Student: The target is a bacterial anthranilate synthase, possibly just one domain of it, and the binder is a nanobody.

Target sequence: MRKSMTTLYLLDNIDSFTYNLVDEFAQLGYALKLYRNTVPADYIYQKMQQETGPVLLVLSPGPGAPANAGSMPELLRLAAGHYPVLGICLGHQAITEHYGGSVGRAGETVHGKTANITLQKHSVFAGLPNPFPVARYHSLMATELPNALTCIAADRHIPMAIIHEQQRMLGFQFHPESILTTLGKPLLEQSIRYLLRSDA

Starting nanobody, numbered sequentially along the chain: QVQLQESGGGLVQAGGSLRLSCAASGSLRGINSMTWYRQAPGKQREWVATMINDGETYYASSVEGRFTLSRDNAKNTVYLQMNSLKPEDTAVYYCNLRGIVRLYWGQGTQVTVSS

Co-folded model of the target and the binder:
Amino acid sequence: MRKSMTTLYLLDNIDSFTYNLVDEFAQLGYALKLYRNTVPADYIYQKMQQETGPVLLVLSPGPGAPANAGSMPELLRLAAGHYPVLGICLGHQAITEHYGGSVGRAGETVHGKTANITLQKHSVFAGLPNPFPVARYHSLMATELPNALTCIAADRHIPMAIIHEQQRMLGFQFHPESILTTLGKPLLEQSIRYLLRSDA
Amino acid sequence: QVQLQESGGGLVQAGGSLRLSCAASGSLRGINSMTWYRQAPGKQREWVATMINDGETYYASSVEGRFTLSRDNAKNTVYLQMNSLKPEDTAVYYCNLRGIVRLYWGQGTQVTVSS
Repeated sequence: MRKSMTTLYLLDNIDSFTYNLVDEFAQLGYALKLYRNTVPADYIYQKMQQETGPVLLVLSPGPGAPANAGSMPELLRLAAGHYPVLGICLGHQAITEHYGGSVGRAGETVHGKTANITLQKHSVFAGLPNPFPVARYHSLMATELPNALTCIAADRHIPMAIIHEQQRMLGFQFHPESILTTLGKPLLEQSIRYLLRSDA
Repeated sequence: QVQLQESGGGLVQAGGSLRLSCAASGSLRGINSMTWYRQAPGKQREWVATMINDGETYYASSVEGRFTLSRDNAKNTVYLQMNSLKPEDTAVYYCNLRGIVRLYWGQGTQVTVSS
């Protein structure tokens, strides 16, 4: 019986590192359905509705601004409040804009540099070092966070992790799937467990 | 907790109609969609139709145009109106309620369509 099996739906925003995410999720034992952001949002959303077990939507990194990332903004609009969502880099930015925040230039383009980010107390980060080393590959960042989102990690003034507790939204500006984010696998595992936790 | 009770199944001749009901009891806070699935003997459970909480509906291609979802919010009940029934529609029909992560299942109601 497959009704209890969790399926991750990964929306690929035409990202060079998508297979790193695929590999990480497979190693964690999750079923995975992969769609490029050129597939209509309604089609993907209907496939998610057909699952008999829990579903998590994952929004990949990708080029450009989140508003121009194919079907991602519409899929996020459909899924928000109905499915938990994990957003990485571009996906984090899409979550920021979805709740009324602003995304703009980070000042400098970051080309695979490591950074030490400051973690707030949260179960997603349980047992992880603080500061936490991450890989950054972005030219855009959240410049204004809306009241609906809580920042749970930062690099000085730059939001690096955001959360919406009630709607089960989690975003990372950095790349937990990168080899330069050496503790990214435990972070991804804890993030998925958090997003899929049963209500109490 | 949420409890579901399906009803309205039975025996009907091909071309006939049935209306299935899914009555929910308990708190519906956090429930985002209602879905009907069906399972014929020896087959996998298959998706039939979904209504999301804003009222939008989605149907499997095998039933589109013949089956219609509706709801009565006063009774916390979702209906599946099944018209132009075919022997291939014979199955146990299950009601499912989905929150963001939690799923609630009913016990099922048998629909049998004779030729």

Structures and outcomes alike are computed, not measured: each effect on binding is inferred from how a structure prediction model scored the interface.

The first design makes three edits at once, N32S/R102E/L103G, with N32 in CDR1 and the other two in CDR3. How does it do?

Tutor: It is predicted to bind much worse, so the start remains the incumbent. In the start, the binder's N32 hydrogen-bonds to the backbone of the target's G81 and rests on H82, R102 pairs with D199, and L103 sits against G53 and P54. With all three changed, the model no longer settles on a placement. One likely factor is charge: R102E sets a negative side chain where an arginine met the target's negative D199. The three edits can't be separated, though.

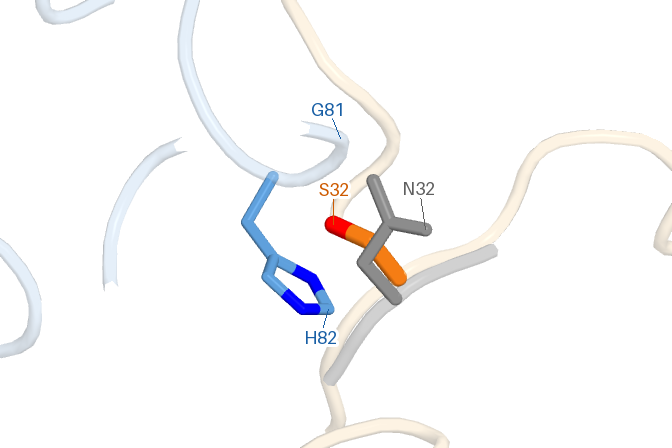
N32S, with the old side chain in gray, the new one in orange and the target's G81 and H82 in blue. These views use one predicted model apiece and draw its polar contacts as dashes; some don't hold up in repeat predictions, and the text doesn't count them.

Student: Now V101W on the starting sequence, a single edit in the middle of CDR3.

Tutor: This too is predicted to diminish binding greatly, and the incumbent stays. V101 is a small greasy residue touching the target's P84 and L196. Tryptophan is also greasy but far bulkier, and the predicted pose dissolves. Since this is the only edit, the loss belongs to it; the probable reason is size.

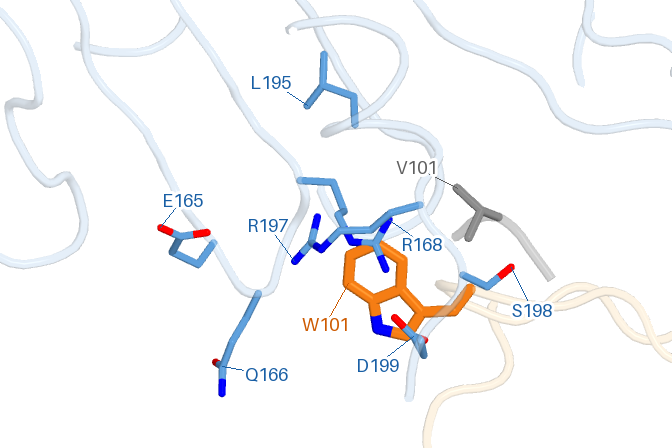
V101W laid onto the earlier design's pose, near the target's E165, Q166, R168, L195, R197, S198 and D199.

Student: What about Y58F/I100V/R102A? That is one residue in CDR2 and two in CDR3, each trimmed.

Tutor: Predicted binding is much worse again, and nothing is carried forward. Y58 lies on the target's Y45, Q46 and Q49; I100 touches a broad patch from G81 to P84 plus Q167 and R168; R102 holds D199. Afterwards none of these contacts can be placed with confidence. Each edit removes something: a hydroxyl, a bit of greasy bulk, a charge. My inference is that the combined loss is too much, but the design doesn't say which matters most.

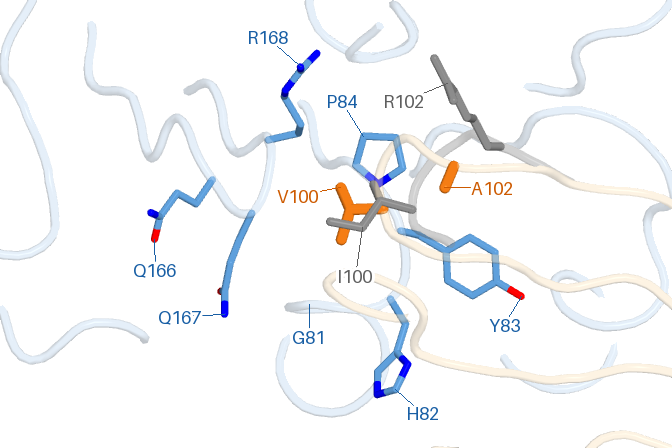
I100V and R102A, near the target's G81, H82, Y83, P84, Q166, Q167 and R168.

Student: The next design is T50L/I52R/R102S, with two edits in CDR2 and one in CDR3.

Tutor: It is predicted to bind better than the start and becomes the incumbent, so all three edits are kept. In the start, T50 and I52 only graze the target. Now L50 rests on Q49, while R52 forms a salt bridge with D42, hydrogen-bonds to Q49 and lies against Y45. S102 gives up most of the old arginine's contact with D199. A positive side chain near the target's negative D42 is a plausible source of the gain, though the edits came together.

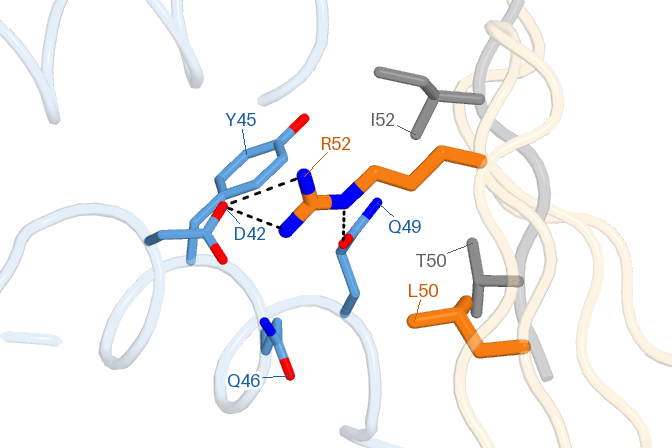
T50L and I52R, near the target's D42, Y45, Q46 and Q49.

Student: On that incumbent, N32P/G99H changes CDR1 and CDR3.

Tutor: That pair is predicted to bind worse, so the incumbent stands. N32 had been hydrogen-bonding to the backbone of the target's H82 and resting on that residue; P32 makes no steady contact. H99 merely brushes G81 and H82. The binder's N53 picks up a hydrogen bond to H82, but I100 loses its contact with Y83. Proline's side chain can't form hydrogen bonds, which may contribute to the drop.

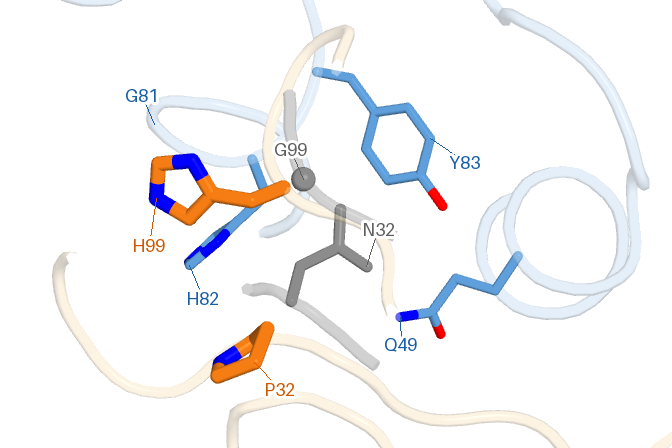
N32P and G99H, near the target's Q49, G81, H82 and Y83.

Student: Then a lone edit, I100L, in CDR3. The two side chains are the same size and equally greasy.

Tutor: Even so, it is predicted to boost binding, and L100 joins the incumbent. I100 was touching the target's G81, H82, Y83 and R168. L100 keeps the last three and adds P84 and Q167, while letting go of G81. As a single edit, it earns the credit itself. The likely reason is shape: leucine branches further from the backbone and seems to suit this patch better.

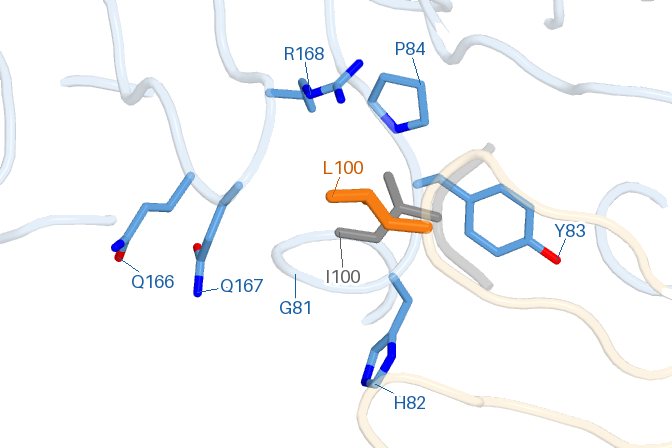
I100L, near the target's G81, H82, Y83, P84, Q166, Q167 and R168.

Student: Another single edit: Y58K, in CDR2, with the acidic D42 not far off on the target.

Tutor: It is predicted to bind worse, and Y58 stays. The lysine rests on the target's Q46 just as the tyrosine did, and no contact with D42 appears. The only listed loss is elsewhere, where V101 lets go of P84. So the contacts don't really explain the drop; they show only that a positive charge here brings no visible gain.

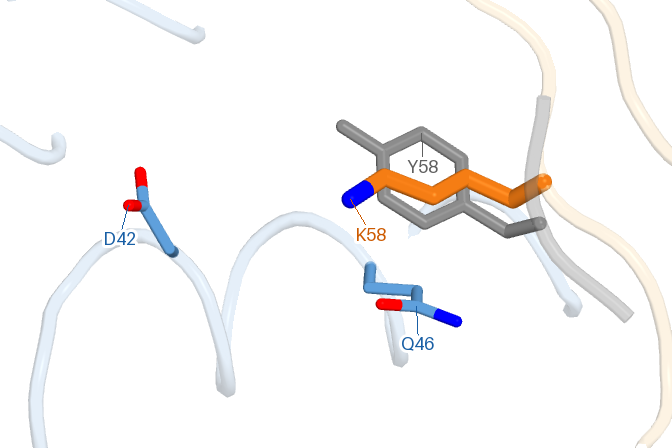
Y58K, near the target's D42 and Q46.

Student: L100V/L103Y makes two CDR3 edits, one side chain smaller and one larger.

Tutor: Predicted binding falls a long way, and the incumbent is unchanged. L100 covers the target's H82, Y83, P84, Q167 and R168, while L103 sits on G53 and P54. With both replaced, the model finds no pose it trusts. Valine is shorter than leucine and may not fill the same patch, but the tyrosine could be just as much to blame.

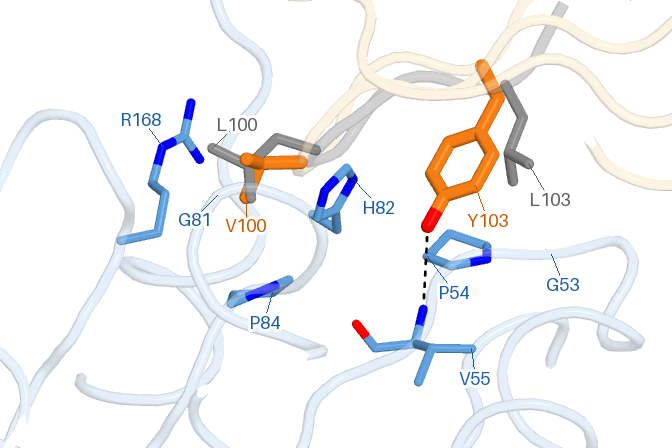
L100V and L103Y, near the target's G53, P54, V55, G81, H82, P84 and R168.

Student: Next is S33G/R52P/V101L, one edit in each CDR.

Tutor: The outcome is much worse predicted binding, with no change of incumbent. S33 barely reaches the target's Q49, so it has little contact to lose. R52 has its salt bridge with D42 and its contacts with Y45 and Q49, and V101 touches P84, R168, L196 and S198. The variant has no reliable placement. Proline can't replace arginine's charge, a reasonable part of the explanation, but the three effects are tangled.

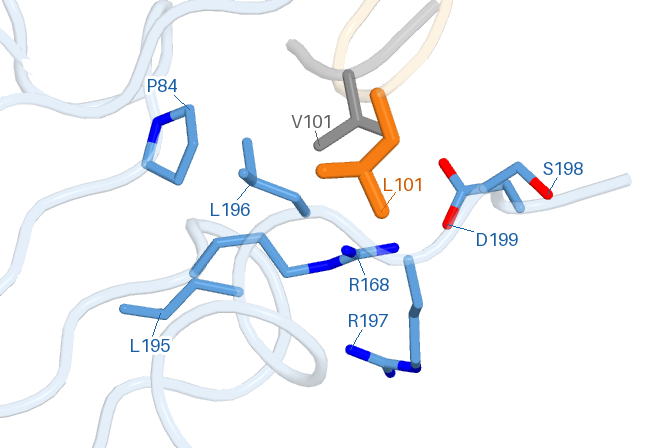
V101L laid onto the earlier design's pose, near the target's P84, R168, L195, L196, R197, S198 and D199.

Student: And R52W/R98T? Both replace an arginine, in CDR2 and CDR3.

Tutor: This pair is predicted to bind much worse, and both arginines stay. R98 had been hydrogen-bonding to the backbone of the target's E51 and G53 and lying on Y83. In the new model the nanobody moves to a different part of the target: W52 meets L119, Q120, K121 and N130, and T98 meets T118 and N130. Losing two positive side chains together probably weakens the hold on the original site.

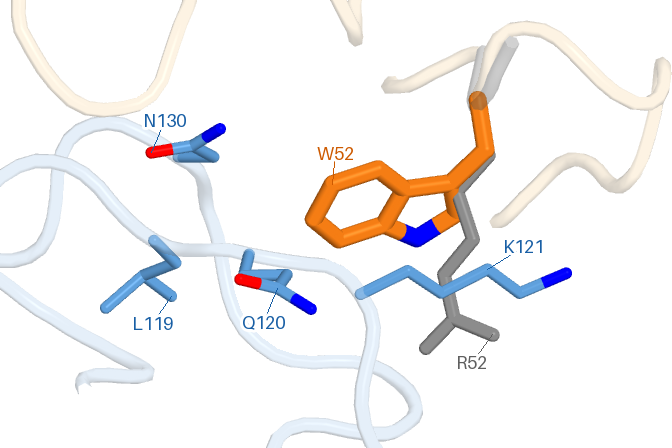
R52W, with the old binder laid onto the new pose, near the target's L119, Q120, K121 and N130.

Student: N32L/Y58Q revisits two positions, in CDR1 and CDR2.

Tutor: It comes out about level with the incumbent, so the edits aren't adopted. L32 still rests on the target's H82 but loses the hydrogen bond to its backbone. Q58 swaps the contact with Q46 for a hydrogen bond to Q49. Meanwhile R52 loses its salt bridge with D42. Gains and losses may roughly cancel. It also suggests that the hydrogen bond from N32 isn't indispensable.

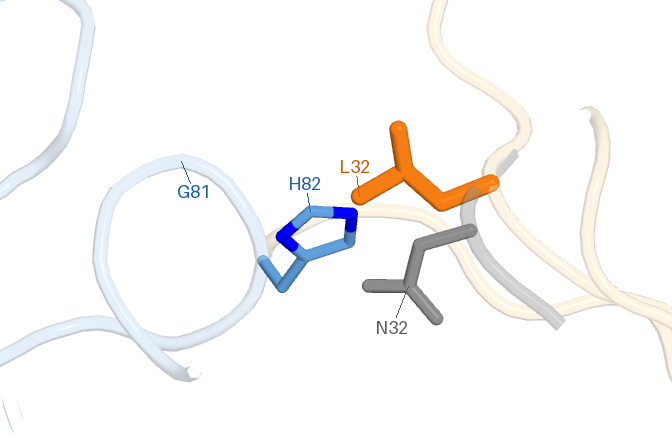
N32L, near the target's G81 and H82.

Student: Now R52T/Y58E/R98L, which removes two positive charges and adds a negative one.

Tutor: Binding is predicted to diminish sharply, and the incumbent holds. R52, Y58 and R98 lose their assigned contacts as the pose becomes uncertain. Charge offers a fair inference: R52 faced the target's acidic D42, and this design takes that arginine away while adding an acid at 58. Leucine at 98 also can't make the side-chain hydrogen bonds that R98 made to E51 and G53.

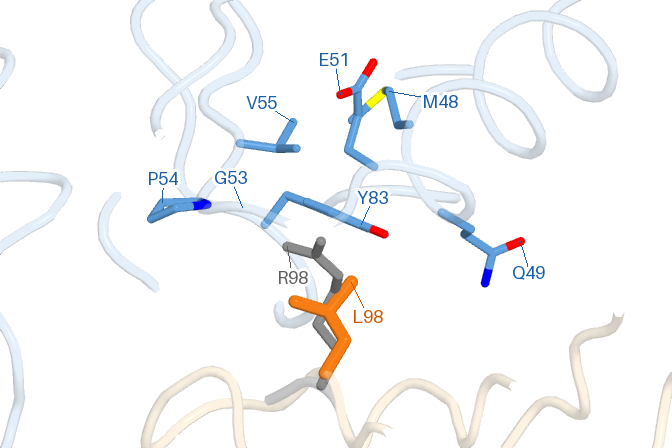
R98L laid onto the earlier design's pose, near the target's M48, Q49, E51, G53, P54, V55 and Y83.

Student: G99T/V101W/L103S puts three edits into CDR3, including a tryptophan already tried at 101.

Tutor: It is predicted to bind much worse, and none of the three is kept. G99 only grazes the target's H82, whereas V101 and L103 have real contacts, with L103 on G53 and P54. All are lost from any dependable pose. V101W did the same damage alone on the start, so its bulk is a likely contributor here; serine's small polar side chain at 103 may add to it.

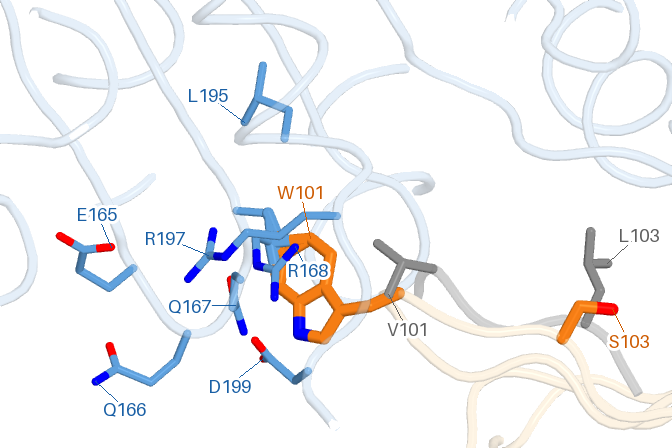
V101W and L103S, near the target's E165, Q166, Q167, R168, L195, R197 and D199.

Student: How about N32M/S33G/Y58I, with two edits in CDR1 and one in CDR2?

Tutor: Much worse, by the predictions, so the incumbent remains. M32 and G33 have no lasting contact with the target, while I58 still touches Q46. R52 also loses its contacts with Y45 and Q49. Methionine can't supply the hydrogen bond N32 made, but L32 lacked it too without a clear penalty, so that alone doesn't account for so large a fall.

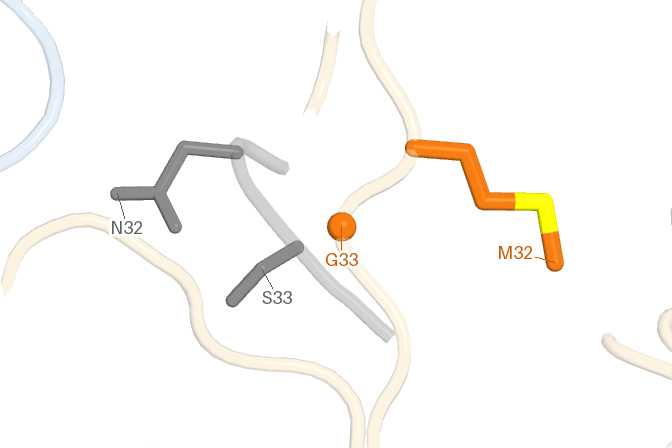
N32M and S33G, with the old binder laid onto the new pose; no target residue is close enough to be drawn.

Student: L50T/Y58W stays within CDR2. It returns 50 to its original threonine and enlarges 58.

Tutor: This design is predicted to bind better and becomes the incumbent, with both edits carried forward. T50 still rests on the target's Q49. W58 reaches further than Y58 did: it touches Y45, Q46 and Q49 and hydrogen-bonds to D42. The salt bridge between R52 and D42 disappears, yet the overall prediction improves. Tryptophan's broad aromatic surface probably helps, though L50T came with it.

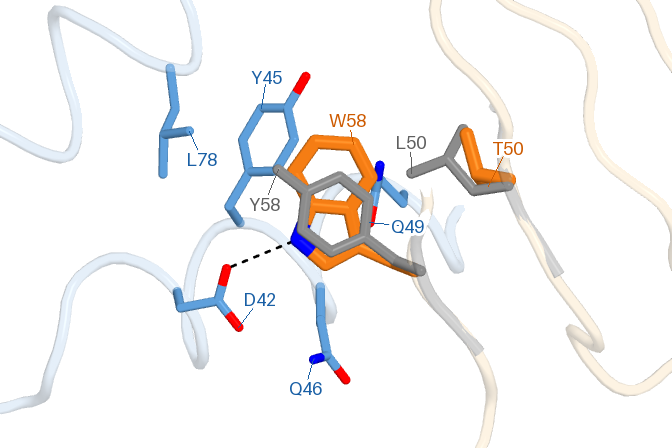
L50T and Y58W, with the old binder laid onto the new pose, near the target's D42, Y45, Q46, Q49 and L78.

Student: On top of that, N32S/G99R. Serine at 32 was in the very first design.

Tutor: Here the pair is predicted to boost binding, and both edits enter the incumbent. S32 trades N32's bond to the G81 backbone for a hydrogen bond to H82. R99 now lies against D199, where G99 had barely touched H82. The backbones of L100 and V101 also gain hydrogen bonds to D199. Arginine's positive charge suits the target's acidic D199, a sensible reason for the gain, but S32 can't be ruled out as a contributor.

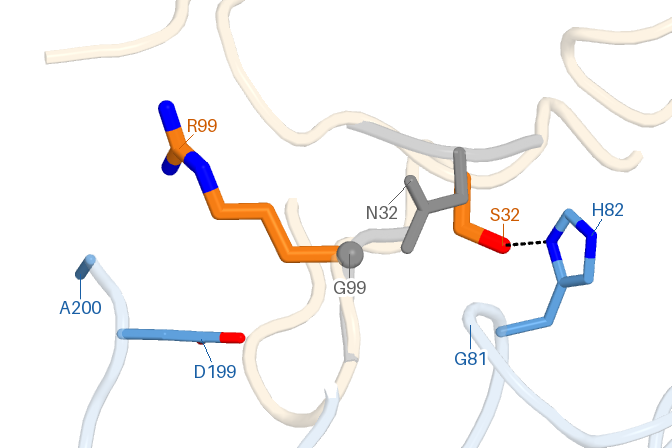
N32S and G99R, near the target's G81, H82, D199 and A200.

Student: R99D/L100A then changes both of those neighbors in CDR3.

Tutor: It is predicted to bind worse, so R99 and L100 stay. D99 leaves D199 and only skims H82. A100 keeps just faint touches, where L100 had rested on G81, H82, Y83, Q167 and R168, and its backbone hydrogen bond to D199 goes. An acid near D199 and a smaller greasy side chain both look unfavorable, but their shares are unknown.

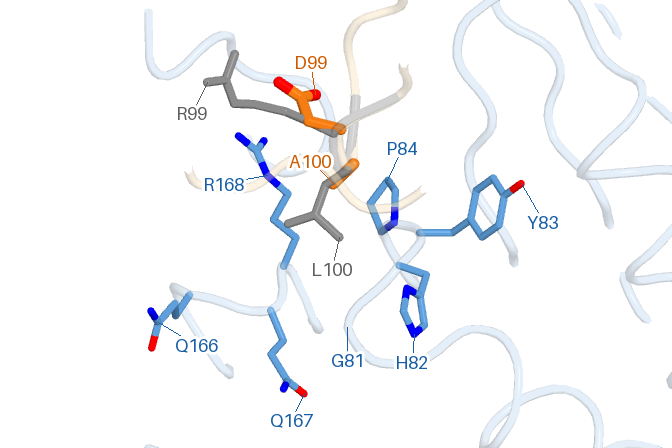
R99D and L100A, near the target's G81, H82, Y83, P84, Q166, Q167 and R168.

Student: And V101I/L103F, two greasy-for-greasy edits in CDR3?

Tutor: Those are predicted to diminish binding greatly, and the incumbent is kept. I101 still touches the target's P54, P84 and L196 but loses its backbone hydrogen bond to D199. F103 keeps T52 and G53 but not P54. Further away, R98 loses its hydrogen bond to E51. Both new side chains are larger, so crowding is possible, though these modest contact changes don't fully explain so large a drop.

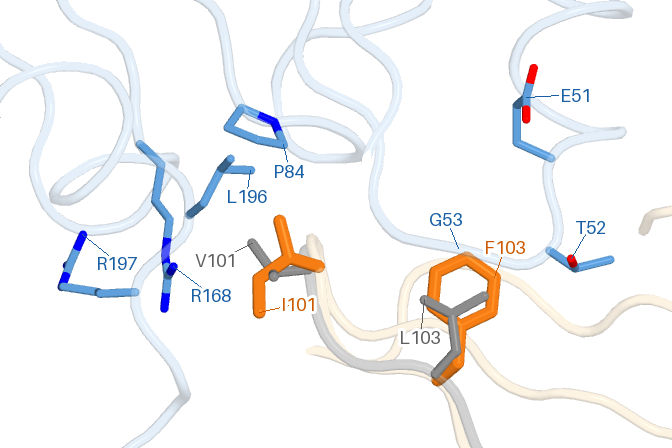
V101I and L103F, near the target's E51, T52, G53, P84, R168, L196 and R197.

Student: So which design finishes on top?

Tutor: The one that gained N32S/G99R. Relative to the start it carries N32S, I52R, Y58W, G99R, I100L and R102S, with T50 back to its original residue. It is predicted to bind much better than the start, in a confidently modelled pose, but whether it really binds is unknown.

Final sequence: QVQLQESGGGLVQAGGSLRLSCAASGSLRGISSMTWYRQAPGKQREWVATMRNDGETWYASSVEGRFTLSRDNAKNTVYLQMNSLKPEDTAVYYCNLRRLVSLYWGQGTQVTVSS

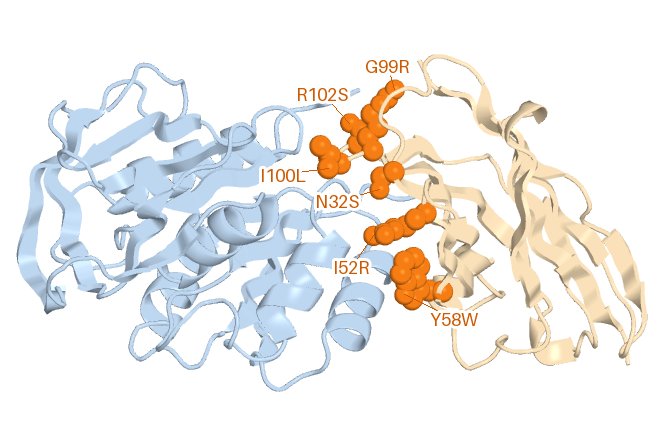
The whole final complex, with the target in pale blue, the binder in pale orange and the side chains that differ from the start as orange spheres.

Student: What does this target want from a binder, then?

Tutor: The predictions favor a CDR3 that fits closely. At 100, leucine is the clearest lesson: it beat isoleucine on its own, while designs with valine or alanine there fared worse. At 101, keep valine; tryptophan failed alone, and designs with leucine or isoleucine also fell. Keep leucine at 103, where glycine, tyrosine, serine and phenylalanine all appeared in much worse designs, though never alone.

Charge matters around the target's acidic D42 and D199. Arginine at 52 and 99 arrived in improved designs, and replacing either accompanied a loss. In the final model, R52 hydrogen-bonds to Y45, H82 and the backbone of L78 rather than pairing with D42, so its role isn't only charge. R98 also looks worth keeping for its hydrogen bonds to the backbone of E51 and G53. At 102, serine serves well, bonding to D199 and A200, so arginine isn't needed there.

At 58, a broad aromatic is favored: tryptophan came with a gain, while lysine alone did worse. Position 32 is more tolerant: serine sits in the best design and leucine cost little, but proline and methionine came with losses. Position 50 accepts threonine or leucine.

What to avoid, then, is extra bulk at 101, lost greasy contact at 100, and acids facing D42 or D199. Where edits were made together, treat these as leads to test one at a time.